Nanobody designs against an antibiotic biosynthesis monooxygenase

The starting design is a 119-residue nanobody that sets its CDR3, CDR2 and one framework face against a Robiginitomaculaceae antibiotic biosynthesis monooxygenase. All structures and binding effects here are computed, and none is measured.

Target sequence: MYCLSYRFTLYTPTPANEAQFIACWSGITEFFKESGGALGSRLHKGEDGAFYAYAQWPDKKTFEAADEIIPNEKFMRLRMAWAELCRPSEVLWAGDVSADLLKNAAKQGAAE

Starting design: QVQLQESGGGLVQPGGSLRLSCAASGFLISRSIMSWVRQAPGEGREWVSTIDIRIDAAYYADSVKGRFTIARDNVKNTLYLLMDSLKSDDTAVYYCARERDETWVKDYWGQGTQVTVSS

Backbone model:
Amino acid sequence: MYCLSYRFTLYTPTPANEAQFIACWSGITEFFKESGGALGSRLHKGEDGAFYAYAQWPDKKTFEAADEIIPNEKFMRLRMAWAELCRPSEVLWAGDVSADLLKNAAKQGAAE
Amino acid sequence: QVQLQESGGGLVQPGGSLRLSCAASGFLISRSIMSWVRQAPGEGREWVSTIDIRIDAAYYADSVKGRFTIARDNVKNTLYLLMDSLKSDDTAVYYCARERDETWVKDYWGQGTQVTVSS
């Protein structure tokens, strides 16, 4: 499992802009889950006021192959709204899982 | 190896024009989403413009709409930023970047080119 962590800094971090940022981030994340093979992501508001995401992919090859997806109009609209709210993201780290000791809220479905 | 090299920056008076270039190697810009980003002294990075070259769709930050034009030459594998009606607020280092499919990740950056707008 290939994972990445990102930092996001809003230009103007008002409650209204934060809500719109979360909405745009969510729509973009769902697009990659539905179309790109992403396993999902978690977004956090840090104590420093920035936002942090942790994203999961099956492997690095699937993550890289997502570059070949042709975006639709809905995705591009969300992306451009995002770009007006948030500075370009910063990748903090990326890598493969070497050990996984998290308690899962839902293990790979009850049938797995 | 992916590489991006910006050029064309310089000193210009307010109201002046510049053309920035970004020569790409290691990938085809014709199959890419490409961006210009700038960073003023003591500030964070700021999005300027994006082009999805695959469908020839261009987008601009509100602060530069009507003044800046993003363009490309697929044969030369080169991205451009045509800047008109320059203001002191446009003073920054300008970077080109390749977008990844996740819109919040720009995984390759050039060294940047300095634009200074001063009387």
């Amino acid at each position: 499992m290939y994972c990445l962590s990102y930092r996001f800094t809003l230009y103007t971090p008002t409650p209204a802009n934060e809500a719109q940022f979360i909405a745009c981030w969510s729509g973009i994340t769902e697009f990659f889950k539905e179309s790109g093979g992403a396993l999902g992501s978690r977004l956090h508001k840090g104590e420093d006021g920035a936002f942090y995401a942790y994203a999961q992919w099956p492997d690095k090859k699937t993550f890289e192959a997502a570059d070949e997806i042709i975006p639709n109009e809905k995705f591009m609209r969300l992306r451009m709204a995002w770009a007006e709210l948030c500075r370009p993201s910063e990748v903090l780290w990326a890598g493969d899982v070497s050990a996984d000791l998290l308690k899962n809220a839902a293990k790979q479905g009850a049938a797995e | 190896q992916v590489q991006l090299q910006e050029s064309g920056g310089g000193l210009v008076q307010p109201g002046g024009s510049l053309r920035l270039s970004c020569a790409a190697s290691g990938f085809l810009i014709s199959r890419s989403i490409m961006s210009w980003v700038r960073q003023a002294p003591g500030e964070g990075r700021e999005w300027v413009s994006t082009i999805d070259i695959r469908i020839d769709a261009a987008y601009y930050a509100d602060s530069v709409k009507g003044r800046f034009t993003i363009a490309r030459d697929n044969v030369k594998n080169t991205l451009y930023l045509l800047m008109d009606s320059l203001k002191s607020d446009d003073t920054a280092v300008y970077y080109c970047a390749r977008e990844r499919d996740e819109t919040w990740v720009k995984d390759y950056w050039g060294q940047g080119t300095q634009v200074t707008v001063s009387s």

Numbering runs sequentially along each chain, without an antibody scheme. In CDR3, W104 lies against the target's Y6, F8, I28 and W82, and E102 against its F32, W57 and F63. Binder E99 and R100 form salt bridges with target R79 and D67, respectively. From CDR2, R54 reaches the target loop at I69, while Y59 rests on the target's M76 and M80. The framework meets the target around Y11 and from M80 to P88. Each design is made from, and compared with, the best so far, called the incumbent.

R31H with W104F comes out behind in the prediction. Binder R31, in CDR1, has no lasting contact, whereas W104 sits among hydrophobic target side chains. The variant cannot be placed reliably, so its contacts are unknown, and neither mutation can be singled out.

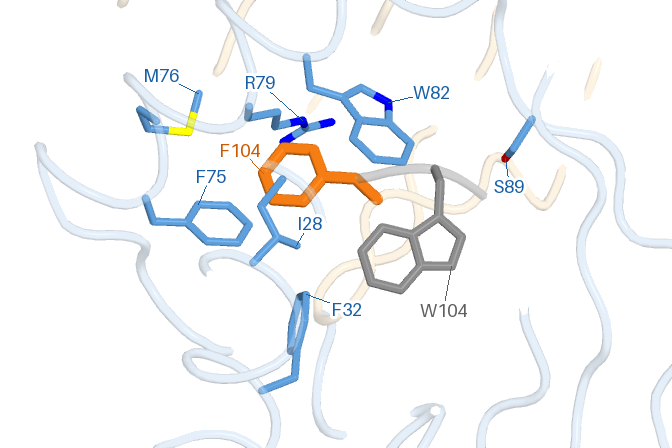
W104F overlaid on the earlier pose, with the old side chain gray, the new one orange, and target residues, including I28 and W82, blue. The close-ups each come from a single predicted structure, whose polar contacts are dashed; the text counts only contacts that most of the models share.

I33L with Y59L is inferior by the score. In the incumbent, I33 of CDR1 only grazes target P71 and R79, while Y59 covers two methionines on a target helix. Losing that ring may matter, but no dependable pose shows what the leucines do.

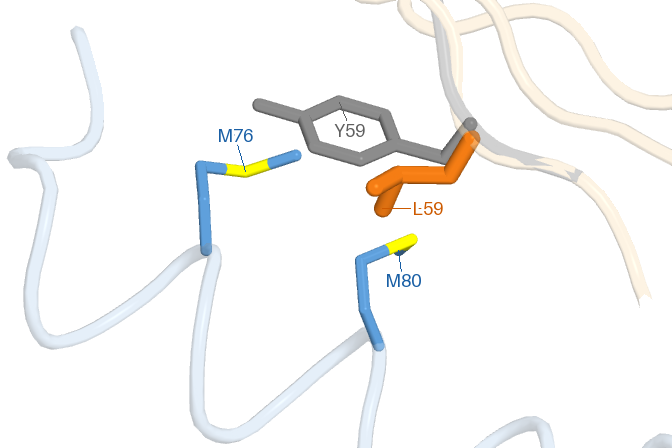
Y59L overlaid on the earlier pose, beside target M76 and M80.

Y59L alone is predicted to be very harmful. The pose is again uncertain, but the loss now traces to one position. A broad aromatic ring probably suits the flexible, sulfur-bearing target M76 and M80 better than leucine does. The contacts do not explain why adding I33L softens the loss.

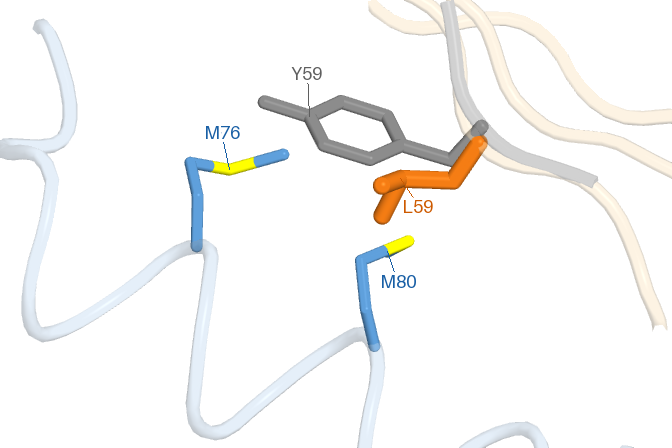
Y59L alone on the earlier pose, with target M76 and M80.

D52S with V105T falls behind in the prediction. Binder D52, in CDR2, only brushes target P71, and V105, in CDR3, lies against the target's strand residues Y6 and V91. The pair removes a charge and adds a hydroxyl at a nonpolar contact, but without a trustworthy pose the cause stays open.

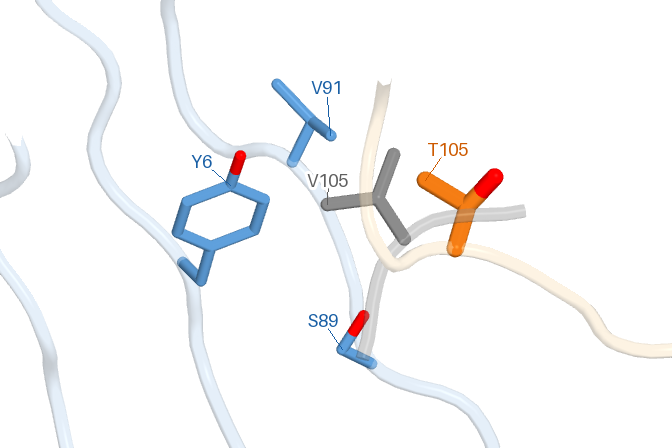
V105T with target Y6, S89 and V91.

R54V with R100V is far inferior by the score. In the incumbent, R54 hydrogen-bonds to the backbone of target I69 and leans on P71, while R100 pairs with target D67. Valine's short, neutral side chain can make neither polar interaction, which may be why no clear pose emerges. Either mutation could dominate.

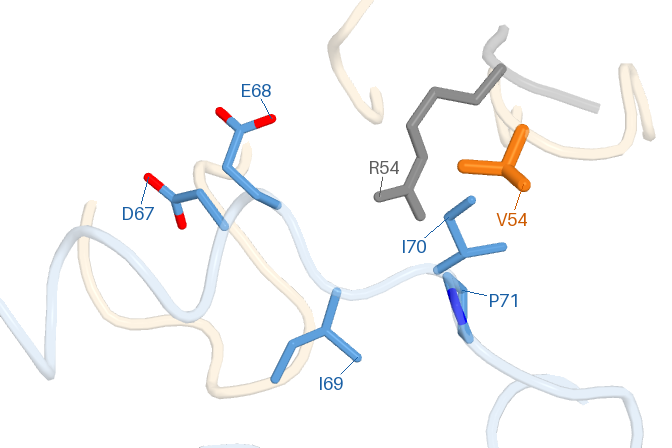
R54V overlaid on the earlier pose, near target D67, I69 and P71.

T103G is predicted to be helpful, and this design becomes the incumbent. The threonine in CDR3 has no stable contact, but the glycine hydrogen-bonds through its backbone to target R79. Glycine allows backbone angles that threonine resists, so it plausibly lets the loop settle differently.

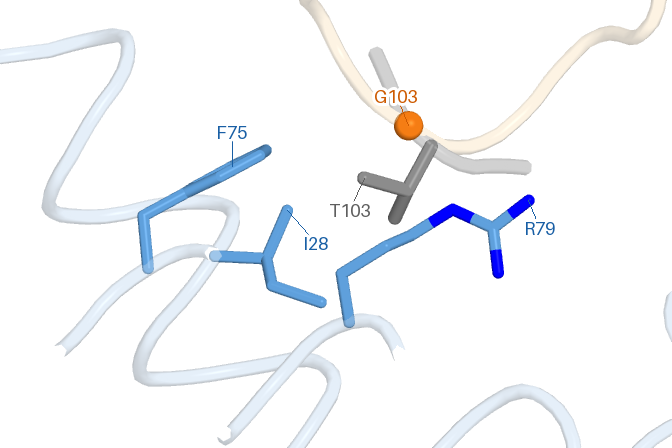
T103G with target I28, F75 and R79.

D101Q comes out far ahead in the prediction and is kept. The aspartate in CDR3 touches only target F32. Glutamine retains that contact, adds target A66 and D67, and makes a backbone hydrogen bond to D67. Removing a negative charge near an acidic target residue probably eases the approach. The gain comes despite binder W47 losing contact with target E84, and binder T50 with target M80.

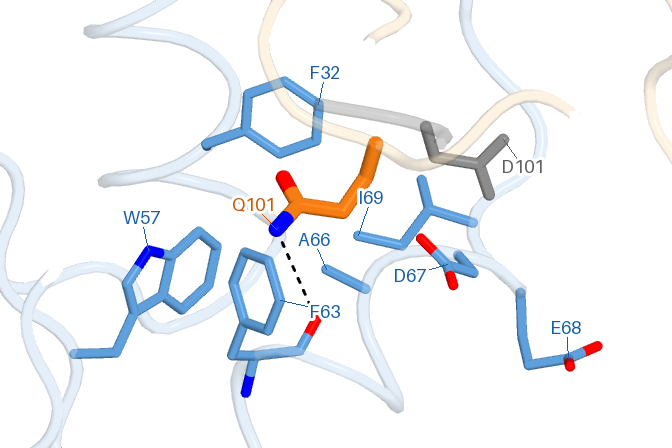
D101Q with target F32, A66 and D67.

Combining D52G with Y59R is predicted to be very harmful. Binder D52 has only its glancing contact with target P71, while Y59R puts a charge where a ring covers target M76 and M80. The binder has no reliable placement. The result fits a need for tyrosine at 59, though the glycine may contribute.

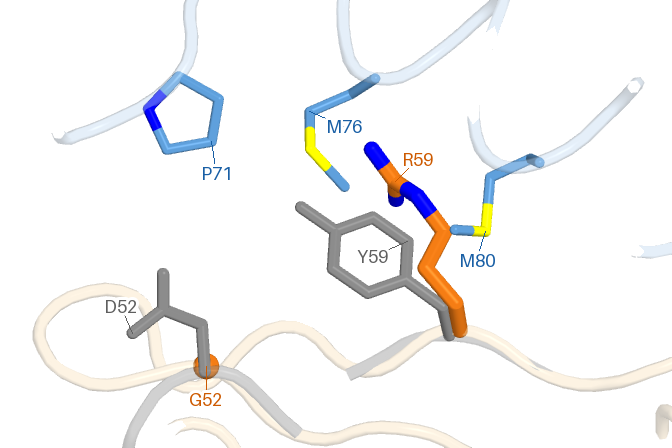
Y59R and D52G overlaid on the earlier pose, with target P71, M76 and M80.

A57V is predicted to be harmless, and the incumbent stays. Neither side chain at this CDR2 position holds a target contact. A new contact elsewhere, between binder K106 and target P88, brings no evident advantage.

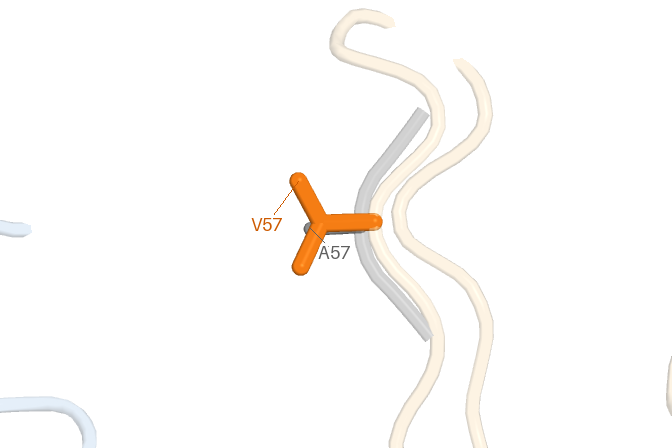
A57V, with no target residue close enough to draw.

W104L is level by the score and is not kept. In the incumbent, W104 now rests on target F75 and R79, and leucine instead meets R79 and W82. Binder T50 gains contact with target R79, while binder Q101 stops packing against target D67. A smaller hydrophobic side chain appears sufficient here.

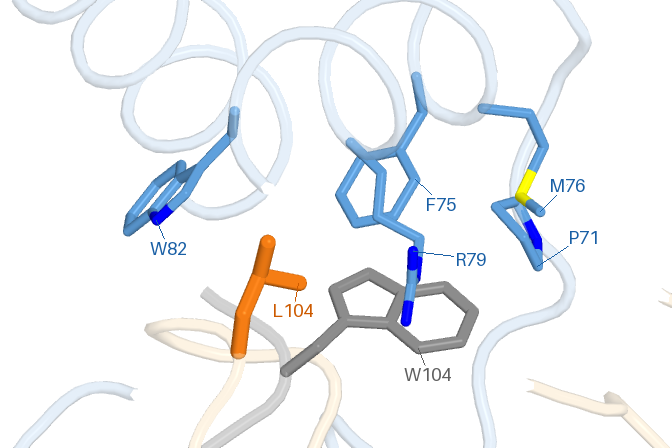
W104L with target F75, R79 and W82.

R54K with R100L comes out far behind in the prediction. Binder R54 hydrogen-bonds to the backbone of target D67 and I69, whereas lysine only skims that loop. Leucine at 100 still touches target D67 but loses the salt bridge. The pose shifts, adding contacts along the target helix at M76, M80 and E84. These apparently cannot replace the arginines' polar interactions, though the two losses cannot be separated.

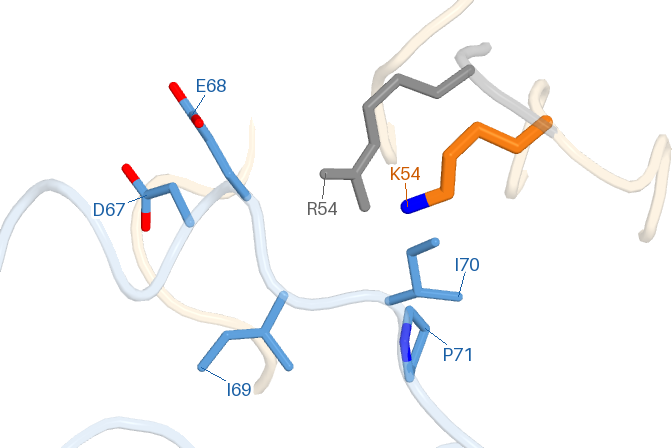
R54K with target D67, I69, I70 and P71.

By the score, R100Q with W104D is far inferior. Glutamine stays against target D67 without the salt bridge. Aspartate trades the tryptophan's packing against target F75 and R79 for a hydrogen bond to target S89. Both the lost charge pair and the lost hydrophobic surface are plausible causes.

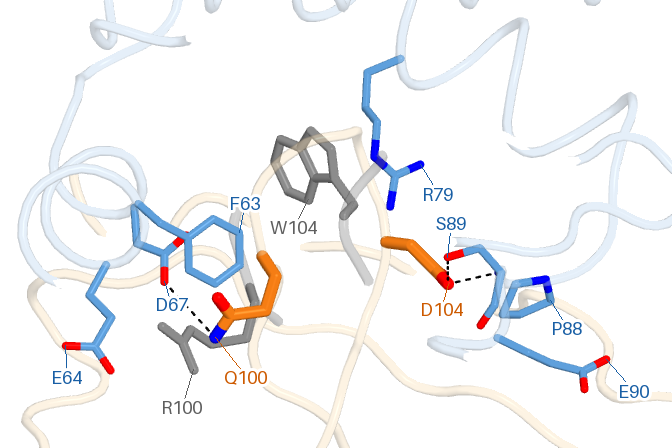
W104D and R100Q with target D67, R79 and S89.

E102V is superior by the score and joins the incumbent. The glutamate hydrogen-bonds to target Y6 and lies against Y6 and F32. Valine gives up Y6 but nestles among target F32, W57, F63 and A66, with a backbone hydrogen bond to D67. Binder Q101 also reaches target F75. This largely aromatic pocket probably accepts a nonpolar side chain more readily than a carboxylate, which is costly to take out of water.

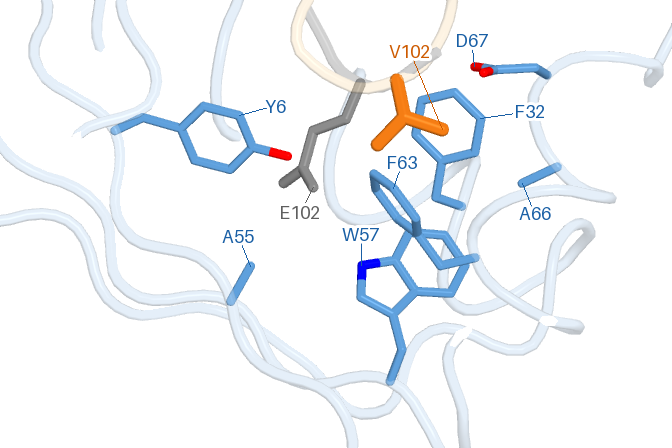
E102V with target F32, W57, F63 and A66.

R100W is predicted to be harmful. Tryptophan still touches target D67 but loses the arginine's salt bridge and its contact with target F63. Binder Q101 and V102 also lose hydrogen bonds to target A66 and D67, although binder W104 gains one to target S89. This single mutation suggests that the arginine both complements the acid and steadies the neighboring loop.

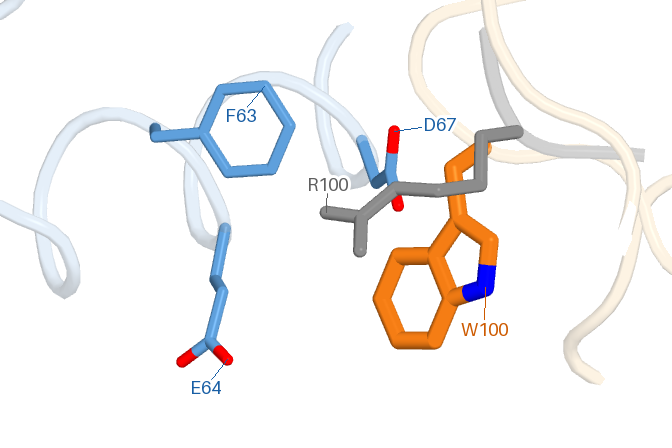
R100W with target F63, E64 and D67.

V105T with K106Y comes out ahead in the prediction, and both are carried forward. Threonine keeps the valine's contacts with target Y6 and V91 and adds S89. Next along CDR3, tyrosine removes a positive charge close to target R79 and lies against target P88. Hydrogen bonds also rearrange, joining binder R54, Q101 and W104 to target E68, D67 and S89, respectively, while Q101 loses some packing. Relief of charge repulsion is a reasonable explanation, but neither mutation is tested alone, and V105T also appears in the losing pair with D52S.

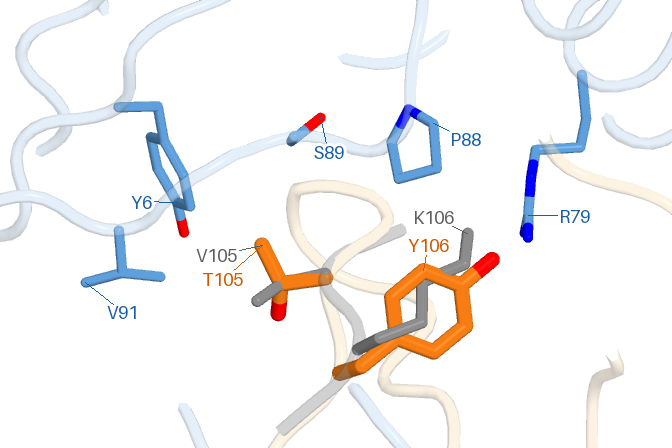
V105T and K106Y with target Y6, R79, P88, S89 and V91.

R100K ties in the prediction, so arginine stays. In this incumbent, R100 lies against target F63 and D67 without a salt bridge. Lysine forms that bridge with D67 but gives up F63. Either long, positive side chain seems to serve.

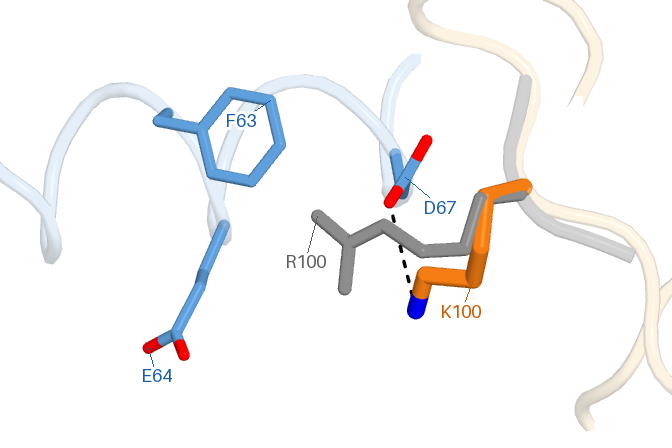
R100K with target F63, E64 and D67.

V102I is predicted to be harmless but is not adopted. Isoleucine keeps all the valine's contacts and adds packing against target D67. The pocket seems to have room for the extra carbon without rewarding it.

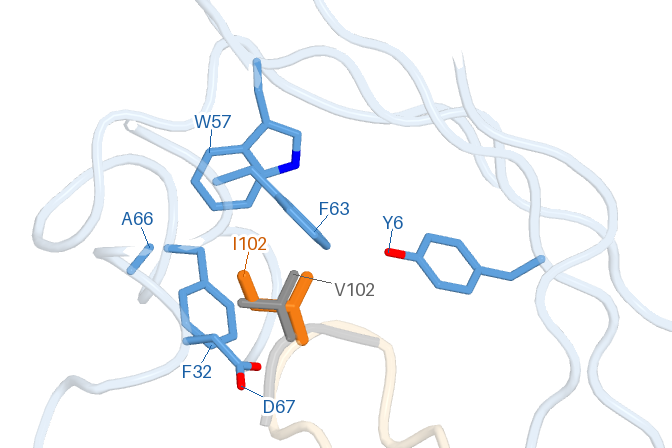
V102I with target F32, W57, F63, A66 and D67.

W104I is about even by the score, leaving the incumbent in place. Isoleucine retains target R79 and W82 but loses A83 and the backbone hydrogen bond to S89. New interactions may compensate: binder R45 forms a salt bridge with target E90, and the backbones of binder Y106 and target S89 hydrogen-bond.

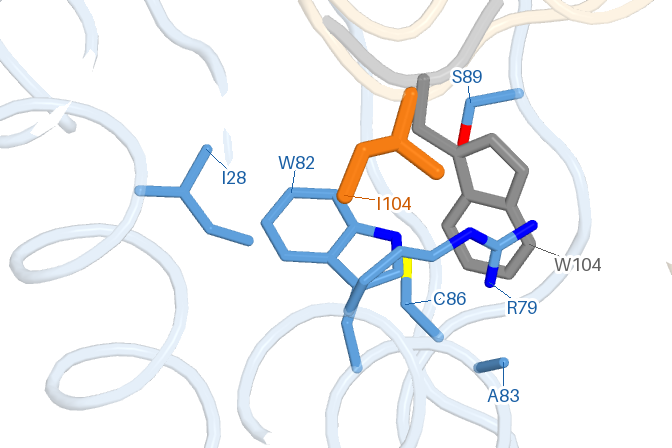
W104I with target R79, W82, A83 and S89.

The best design overall carries D101Q, E102V, T103G, V105T and K106Y, all in CDR3. It comes out far ahead of the start in the prediction, with a confidently modelled interface.

Final design: QVQLQESGGGLVQPGGSLRLSCAASGFLISRSIMSWVRQAPGEGREWVSTIDIRIDAAYYADSVKGRFTIARDNVKNTLYLLMDSLKSDDTAVYYCARERQVGWTYDYWGQGTQVTVSS

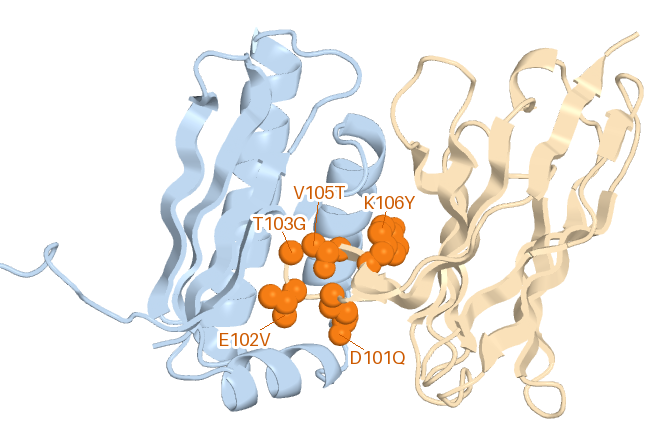
The final complex, with the target pale blue, the binder pale orange and side chains that differ from the start as orange spheres.

Against this target, the predictions favor a CDR3 that respects local charge and covers hydrophobic surface. Near target D67, they prefer arginine or lysine at binder position 100 and neutral glutamine at 101. Valine or isoleucine at 102 suits the pocket of target F32, W57 and F63, followed by glycine at 103. Binder position 104 takes tryptophan, leucine or isoleucine against target R79 and W82. Threonine at 105 and tyrosine at 106 are favored as a pair beside target P88 and S89.

Outside CDR3, the predictions favor keeping Y59 over the target's methionines, and probably R54 at the target loop, although R54 is only changed together with R100. Binder E99 and the framework residues V37, G44 to W47 and D62 also carry the modelled interface, but their alternatives are untested. The changes to avoid are acidic side chains at binder positions 101, 102 and possibly 104, loss of the positive charge at 100, and loss of the aromatic ring at 59.